# Side-chain swaps in a nanobody against a YtkA-like domain

The target was a YtkA-like domain-containing protein from Chloroflexota.

Target sequence: MRNLLIIILLLTLVGCRESAQPTPTRAPDAPRLILEVDPDPPAVGEAALLITLTAPDGQPIDGAQITVRGDMNHAGMQPVMGLSAGSESGVYRVPFRWTMGGDWIITVTASLPDGAQIVETFDLSVES

Starting nanobody, with both chains numbered sequentially: EVQLVESGGGLVQAGGSLRLSCVASGITIKDDPLAWYRQPPGNERDWVATIYDDITGYADSVKGRFTVSRDNAKNTLYLQMNSLEPEDTATYYCWDVWNNIWGQGTLVTVSS

Backbone model:
């Protein structure tokens, strides 16, 4: 329905995307990627990103390689990188650091065992 | 000056073993996630192994043959490579993830 899509787009423009919730851009039969942050809400300092990766049938996906890139909207800022060391039941722990408070764009790249790659972005605000 | 320096590469026969070292200077790496990557000739850099705290992860192609470890007293990351195959031929790089610092690489050549 065209009118429902316009309403959804307007909600996203008004800032319904301020949380760490993923932008829902996946195909119906694509794997699902969910990001959680610890601490929540995020604050300057050491942190962990928890990525849950599930197949379309709901089964956990292990064996993926997770890389994270955190960017702030400040020109000249260096990105902050994250890399998973392992997973359990489709949950990947990525050690991370919030270097500054403010608005971050988090890009999560998952390279799956079957060769497929999933890229998701998340907008979140980090407390000073 | 901050740098990571890899060593221990060389020419080895298939089925052989090598131990790579990555020595950090100017930073302490004990608290950081660390990784090994490799770049086969003419190809992209591929993930090999990760270590953070006591947690390790490996690419499927090296699992059971390679072991990542570190010695915090020596500020050094290691990669023990056993049962080497010709497809393991690559330049091997260490990466300090949080500081986003790469080493210059050490070449490993595995002959038939």
């Amino acid at each position: 329905m065209r009118n429902l899509l316009i309403i959804i787009l307007l909600l996203t423009l008004v800032g319904c995307r301020e949380s760490a919730q993923p932008t829902p851009t996946r195909a119906p039969d694509a794997p699902r990627l969910i990001l959680e942050v610890d601490p929540d809400p995020p604050a300057v300092g050491e942190a962990a990103l928890l990525i849950t990766l599930t197949a379309p049938d709901g089964q956990p996906i292990d064996g993926a390689q997770i890389t994270v890139r955190g960017d702030m909207n400040h020109a000249g800022m260096q990105p902050v990188m994250g890399l998973s060391a392992g997973s359990e039941s489709g949950v990947y722990r990525v050690p991370f650091r919030w270097t500054m408070g403010g608005d971050w764009i988090i890009t999560v790249t998952a390279s799956l065992p079957d060769g497929a790659q999933i890229v998701e972005t998340f907008d979140l605000s980090v407390e000073s | 000056e901050v740098q990571l320096v890899e060593s221990g590469g060389g020419l080895v026969q298939a089925g052989g073993s090598l131990r790579l070292s990555c020595v950090a200077s100017g930073i302490t790496i004990k608290d950081d996630p660390l990784a090994w990557y490799r770049q086969p000739p003419g190809n992209e850099r591929d993930w090999v192994a990760t270590i953070y705290d006591d947690i390790t992860g490996y690419a499927d192609s090296v699992k059971g043959r390679f072991t990542v470890s570190r010695d915090n007293a020596k500020n050094t990351l290691y990669l023990q490579m056993n049962s080497l195959e010709p497809e393991d031929t690559a330049t091997y790089y260490c990466w300090d993830v949080w500081n986003n610092i790469w080493g210059q690489g050490t070449l490993v050549t595995v002959s038939s």

All structures and binding outcomes here were computational predictions, and none came from an assay.

## Alanine 35 to proline, glycine 57 to lysine, valine 97 to arginine

Predicted affinity fell sharply, and the variant found no reliable binding mode. The binder's Val97, in CDR3, had rested against target Met81, Gly82 and Leu83, a nonpolar stretch of strand that probably suited a long, charged arginine poorly. Proline could also have distorted the binder's backbone, so no single swap could be blamed.

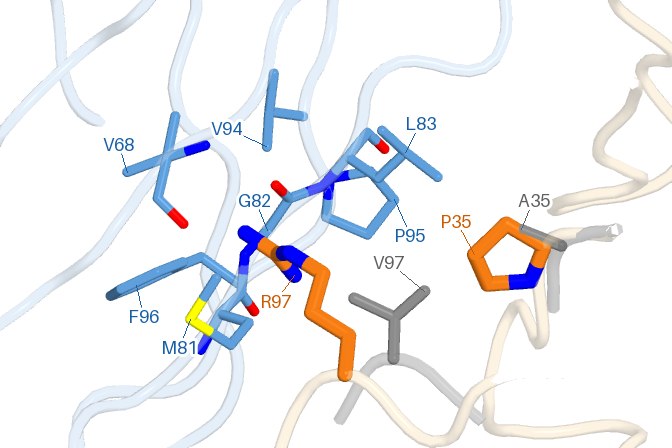
Valine 97 to arginine and alanine 35 to proline, overlaid on the earlier pose near target Met81 and Leu83, with old side chains gray, new ones orange and target residues blue. The close-ups each come from a single predicted structure, whose polar contacts are dashed; the description keeps to bonds found in a majority of the models.

## Proline 33 to glutamate, tyrosine 52 to leucine, isoleucine 55 to valine

These swaps lowered predicted affinity and shifted the pose. Binder Pro33 in CDR1 and Tyr52 in CDR2 had both leaned on target Pro95. Leu52 kept that contact and joined Val55 against target Ala85, but Glu33 only grazed the surface. A carboxylate beside nonpolar residues was a plausible cost.

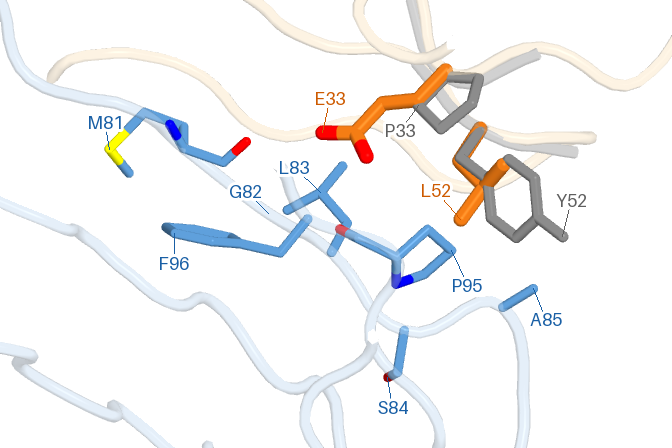
Tyrosine 52 to leucine and proline 33 to glutamate near target Leu83, Ala85 and Pro95, with the old binder overlaid on the new pose.

## Proline 33 to isoleucine, tyrosine 52 to alanine, valine 97 to isoleucine

A large fall in predicted affinity followed, without a trustworthy complex. Alanine removed the ring that had met target Pro95, while the extra carbon of binder Ile97 may have crowded the target strand around Gly82.

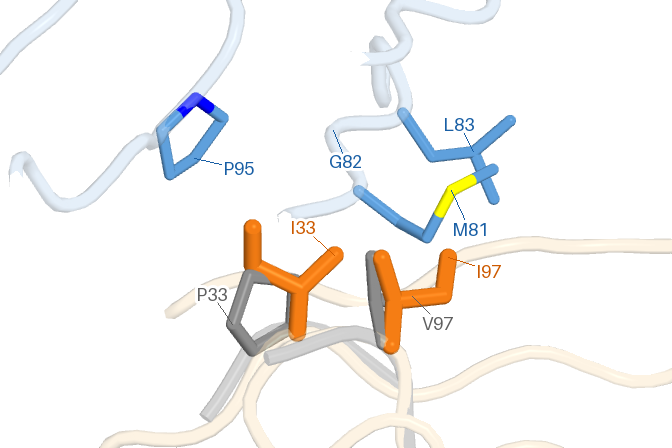
Valine 97 to isoleucine and proline 33 to isoleucine, overlaid on the earlier pose near target Met81, Leu83 and Pro95.

## Isoleucine 55 to threonine, threonine 56 to proline, valine 97 to alanine

Predicted affinity dropped far below that of the starting design, and the pose became uncertain. Binder residues 55 and 56 had only brushed target Ala85. Trimming Val97 presumably weakened the packing against target Met81 and Leu83, although proline might also have bent CDR2.

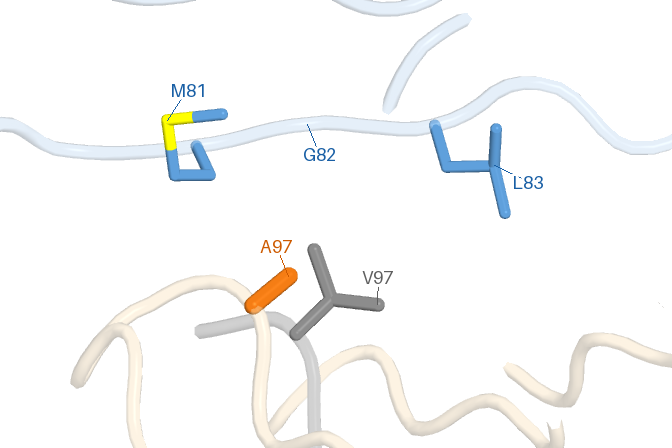
Valine 97 to alanine beside target Met81, Gly82 and Leu83.

## Isoleucine 55 to leucine, threonine 56 to alanine, asparagine 100 to aspartate

This variant also lost much predicted affinity and could not be placed reliably. The two CDR2 swaps altered marginal contacts, whereas binder Asn100 had lain against target Met81. Aspartate kept its shape but added a charge, perhaps unwelcome beside methionine.

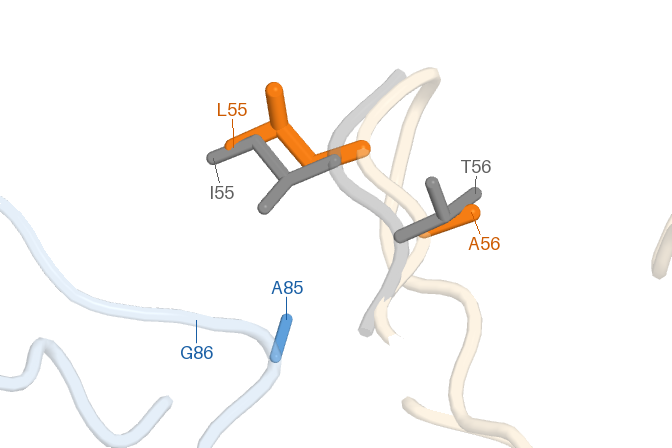
Isoleucine 55 to leucine and threonine 56 to alanine near target Ala85 and Gly86.

## Asparagine 99 to aspartate

Predicted affinity held about level, and the swap was not kept. Binder Asn99 had scarcely reached target Arg97, whereas Asp99 formed a salt bridge with it. The cost of stripping water from both charges may have cancelled their attraction.

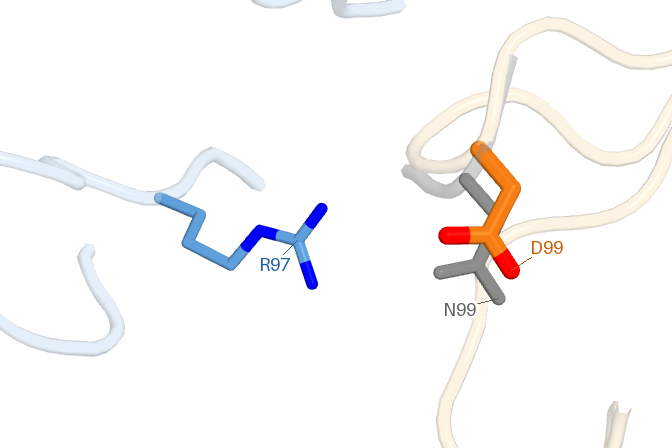
Asparagine 99 to aspartate beside target Arg97.

## Valine 97 to tyrosine

This swap alone sent predicted affinity steeply down, leaving no dependable pose. Valine had fitted against target Met81, Gly82 and Leu83. Because glycine lets a partner approach the backbone closely, there was probably too little room for a phenol ring.

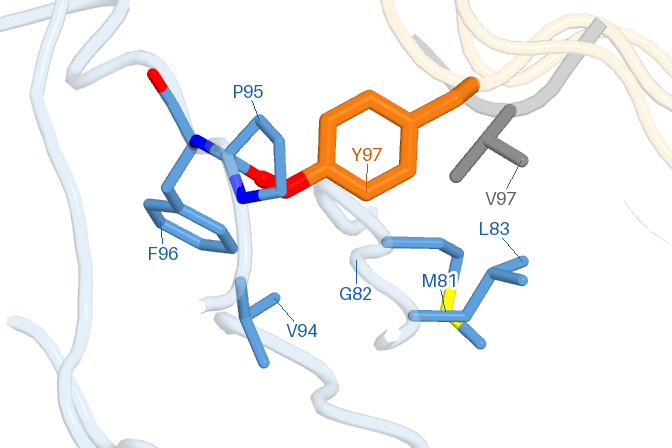
Valine 97 to tyrosine among target Met81, Gly82, Leu83 and Phe96.

## Tyrosine 52 to valine, tryptophan 98 to leucine, asparagine 100 to arginine

The fall in predicted affinity was large, and no convincing complex emerged. Binder Trp98 had touched target Glu46, Pro95, Phe96 and Arg97, and hydrogen-bonded to the Pro95 backbone. Leucine offered neither the broad indole face nor its NH donor, a likely loss, though the other swaps also altered packing residues.

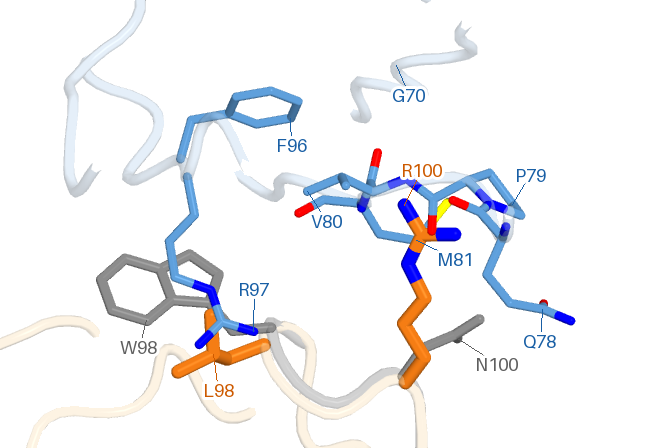
Tryptophan 98 to leucine and asparagine 100 to arginine, overlaid on the earlier pose near target Met81, Phe96 and Arg97.

## Tyrosine 52 to glutamate, glycine 57 to proline, asparagine 99 to serine

Predicted affinity fell heavily, with the pose unresolved. Binder Gly57 had shared a backbone hydrogen bond with target Ala85, and proline, rigid and lacking an amide hydrogen, could have disrupted that pairing. Glutamate also replaced the ring against target Pro95 with a charge.

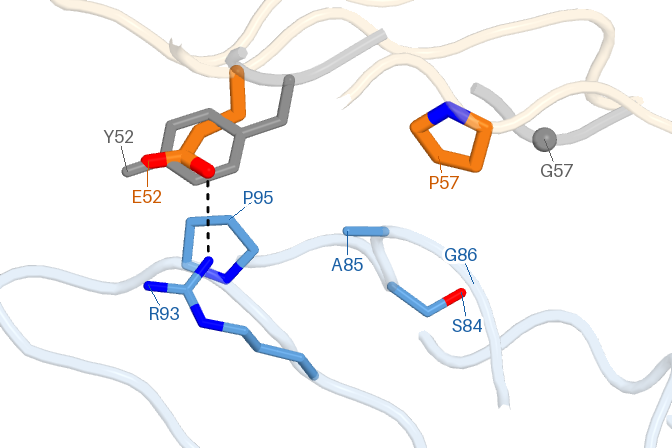
Tyrosine 52 to glutamate and glycine 57 to proline near target Ala85 and Pro95.

## Threonine 56 to isoleucine, glycine 57 to glutamine, valine 97 to alanine

A steep loss of predicted affinity left the starting design as the running best. There was no reliable structure to inspect, but alanine lacked the two methyl groups that valine had offered to target Met81 through Leu83, and the CDR2 swaps might have disturbed the pairing with target Ala85.

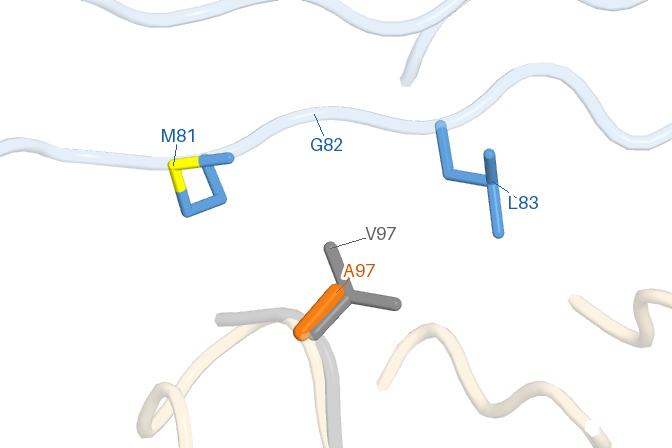
Valine 97 to alanine, overlaid on the earlier pose beside target Met81, Gly82 and Leu83.

## Proline 33 to leucine, threonine 56 to isoleucine, glycine 57 to glutamine

Predicted affinity rose, and this variant became the running best. Binder Leu33 kept proline's contact with target Pro95 and reached Gly82 and Leu83 as well. Gln57 lay against target Ala85 and hydrogen-bonded to its backbone, while Ile56 made no lasting contact. Elsewhere, binder Asn99 gained a hydrogen bond to target Arg97, but Thr50 and Trp95 lost their respective contacts with target Ala85 and Leu83.

Leucine's wider nonpolar coverage may have helped, though it was not tested alone. The same two CDR2 swaps had appeared in the preceding variant, which cast suspicion on Ala97 there.

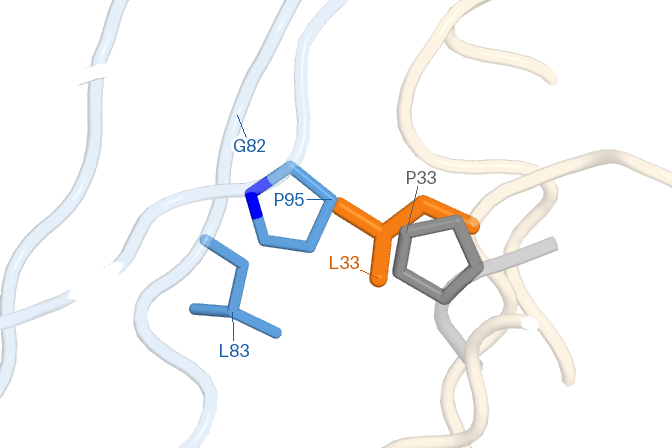
Proline 33 to leucine beside target Gly82, Leu83 and Pro95.

## Aspartate 32 to serine

The swap raised predicted affinity and was carried forward. Binder Asp32, in CDR1, had formed a salt bridge with target Arg97, whereas serine made no persistent contact. Binder Thr50 regained target Ala85, but Gln57 lost its hydrogen bond there and Trp98 left target Glu46. These contacts did not explain the gain.

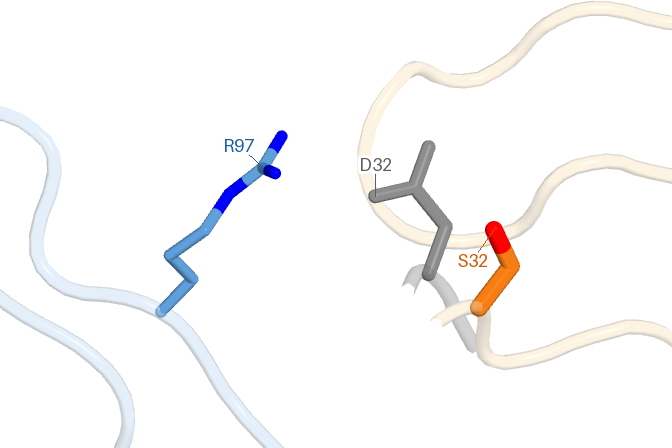
Aspartate 32 to serine near target Arg97.

## Isoleucine 29 to valine, tyrosine 52 to tryptophan, isoleucine 55 to threonine

Predicted affinity climbed again, and all three swaps entered the running best. Where binder Tyr52 had met target Pro95, the larger Trp52 spanned both Pro95 and Ala85, and binder Trp98 recovered target Glu46. Position 29 still had no stable contact and position 55 still only skimmed Ala85, so tryptophan seemed the likeliest contributor, although no variant isolated it.

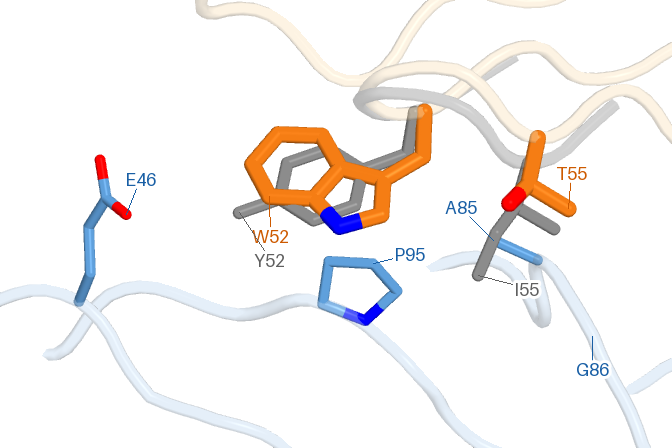
Tyrosine 52 to tryptophan and isoleucine 55 to threonine near target Ala85 and Pro95.

## Alanine 35 to glycine

Removing one methyl group caused a large fall in predicted affinity. Binder Ala35 had made only glancing contact with target Leu83, and glycine made no consistent contact. That seemed too little to explain the result, and the added flexibility may have loosened the support beneath CDR1.

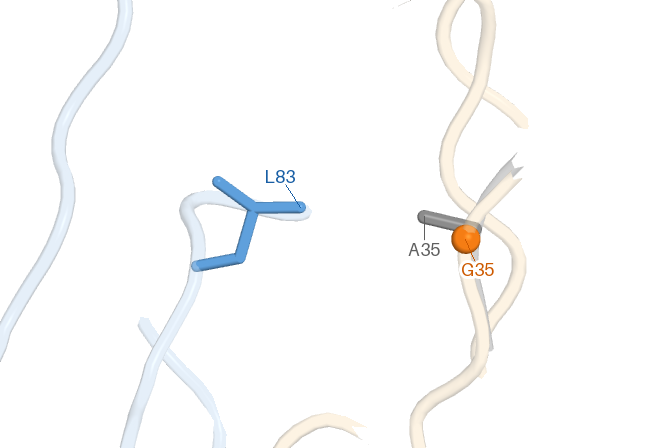
Alanine 35 to glycine near target Leu83.

## Asparagine 100 to leucine

Predicted affinity plunged, and the binder lost its well-defined pose. Leucine might have seemed a natural partner for target Met81, which Asn100 had touched. Yet every variant replacing this asparagine had fared badly, suggesting that its small, neutral amide helped shape CDR3.

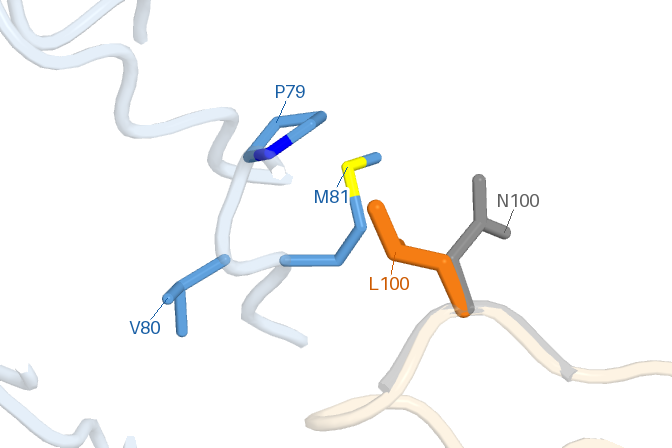
Asparagine 100 to leucine, overlaid on the earlier pose near target Pro79, Val80 and Met81.

## Leucine 33 to glutamine, asparagine 99 to serine, asparagine 100 to glycine

This variant fell far below the running best in predicted affinity and gave no credible pose. Glutamine put a polar group where binder Leu33 had covered target Leu83 and Pro95. The other swaps removed the amides that had bonded to target Arg97 and touched Met81, and any of these changes could have mattered.

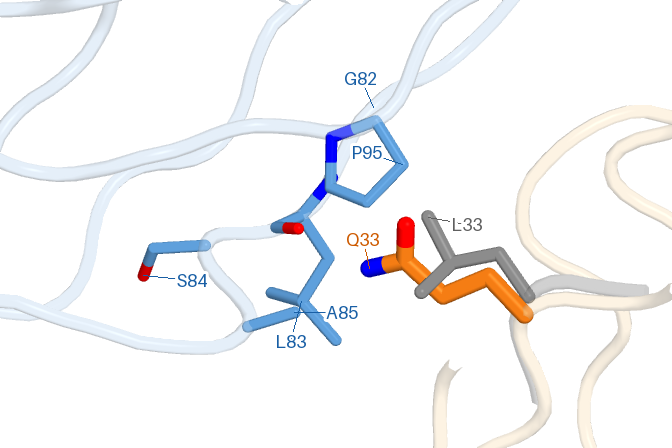
Leucine 33 to glutamine, overlaid on the earlier pose near target Leu83 and Pro95.

## The final design

The best design carried Val29, Ser32, Leu33, Trp52, Thr55, Ile56 and Gln57. Its predicted affinity was far above that of the start, and its interface was modelled with confidence.

Final sequence: EVQLVESGGGLVQAGGSLRLSCVASGITVKDSLLAWYRQPPGNERDWVATIWDDTIQYADSVKGRFTVSRDNAKNTLYLQMNSLEPEDTATYYCWDVWNNIWGQGTLVTVSS

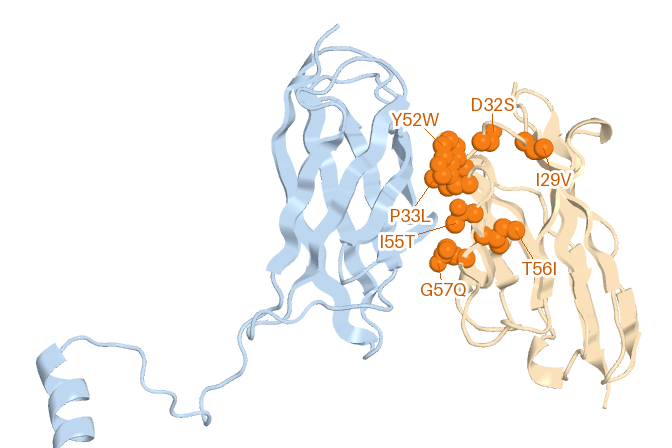
The whole final complex, with the target pale blue, the binder pale orange and side chains that differ from the start as orange spheres.

## What the predictions favored

The predictions favored nonpolar coverage of the target strands around Met81, Leu83, Ala85 and Pro95. On the binder, that meant an aliphatic leucine at 33, a broad aromatic ring at 52 and a compact valine at 97, supported by Thr50 and Trp95. Binder Gln57 lay along target Ala85 and Gly86, and framework Trp47 met target Gln65.

Binder Trp98 made the widest set of contacts, including hydrogen bonds to the target backbone at Met81 and Pro95. Beside it, asparagine or aspartate served at 99 opposite target Arg97, while asparagine was preferred at 100.

The clearest things to avoid were tyrosine at 97, leucine at 100 and glycine at 35. Combined swaps also argued, less directly, against other replacements at 97 and 100, polar residues at 33, loss of the rings at 52 and 98, and new prolines. Salt bridges to target Arg97 brought no evident benefit, since predicted affinity stayed level when one was added and rose when another was removed.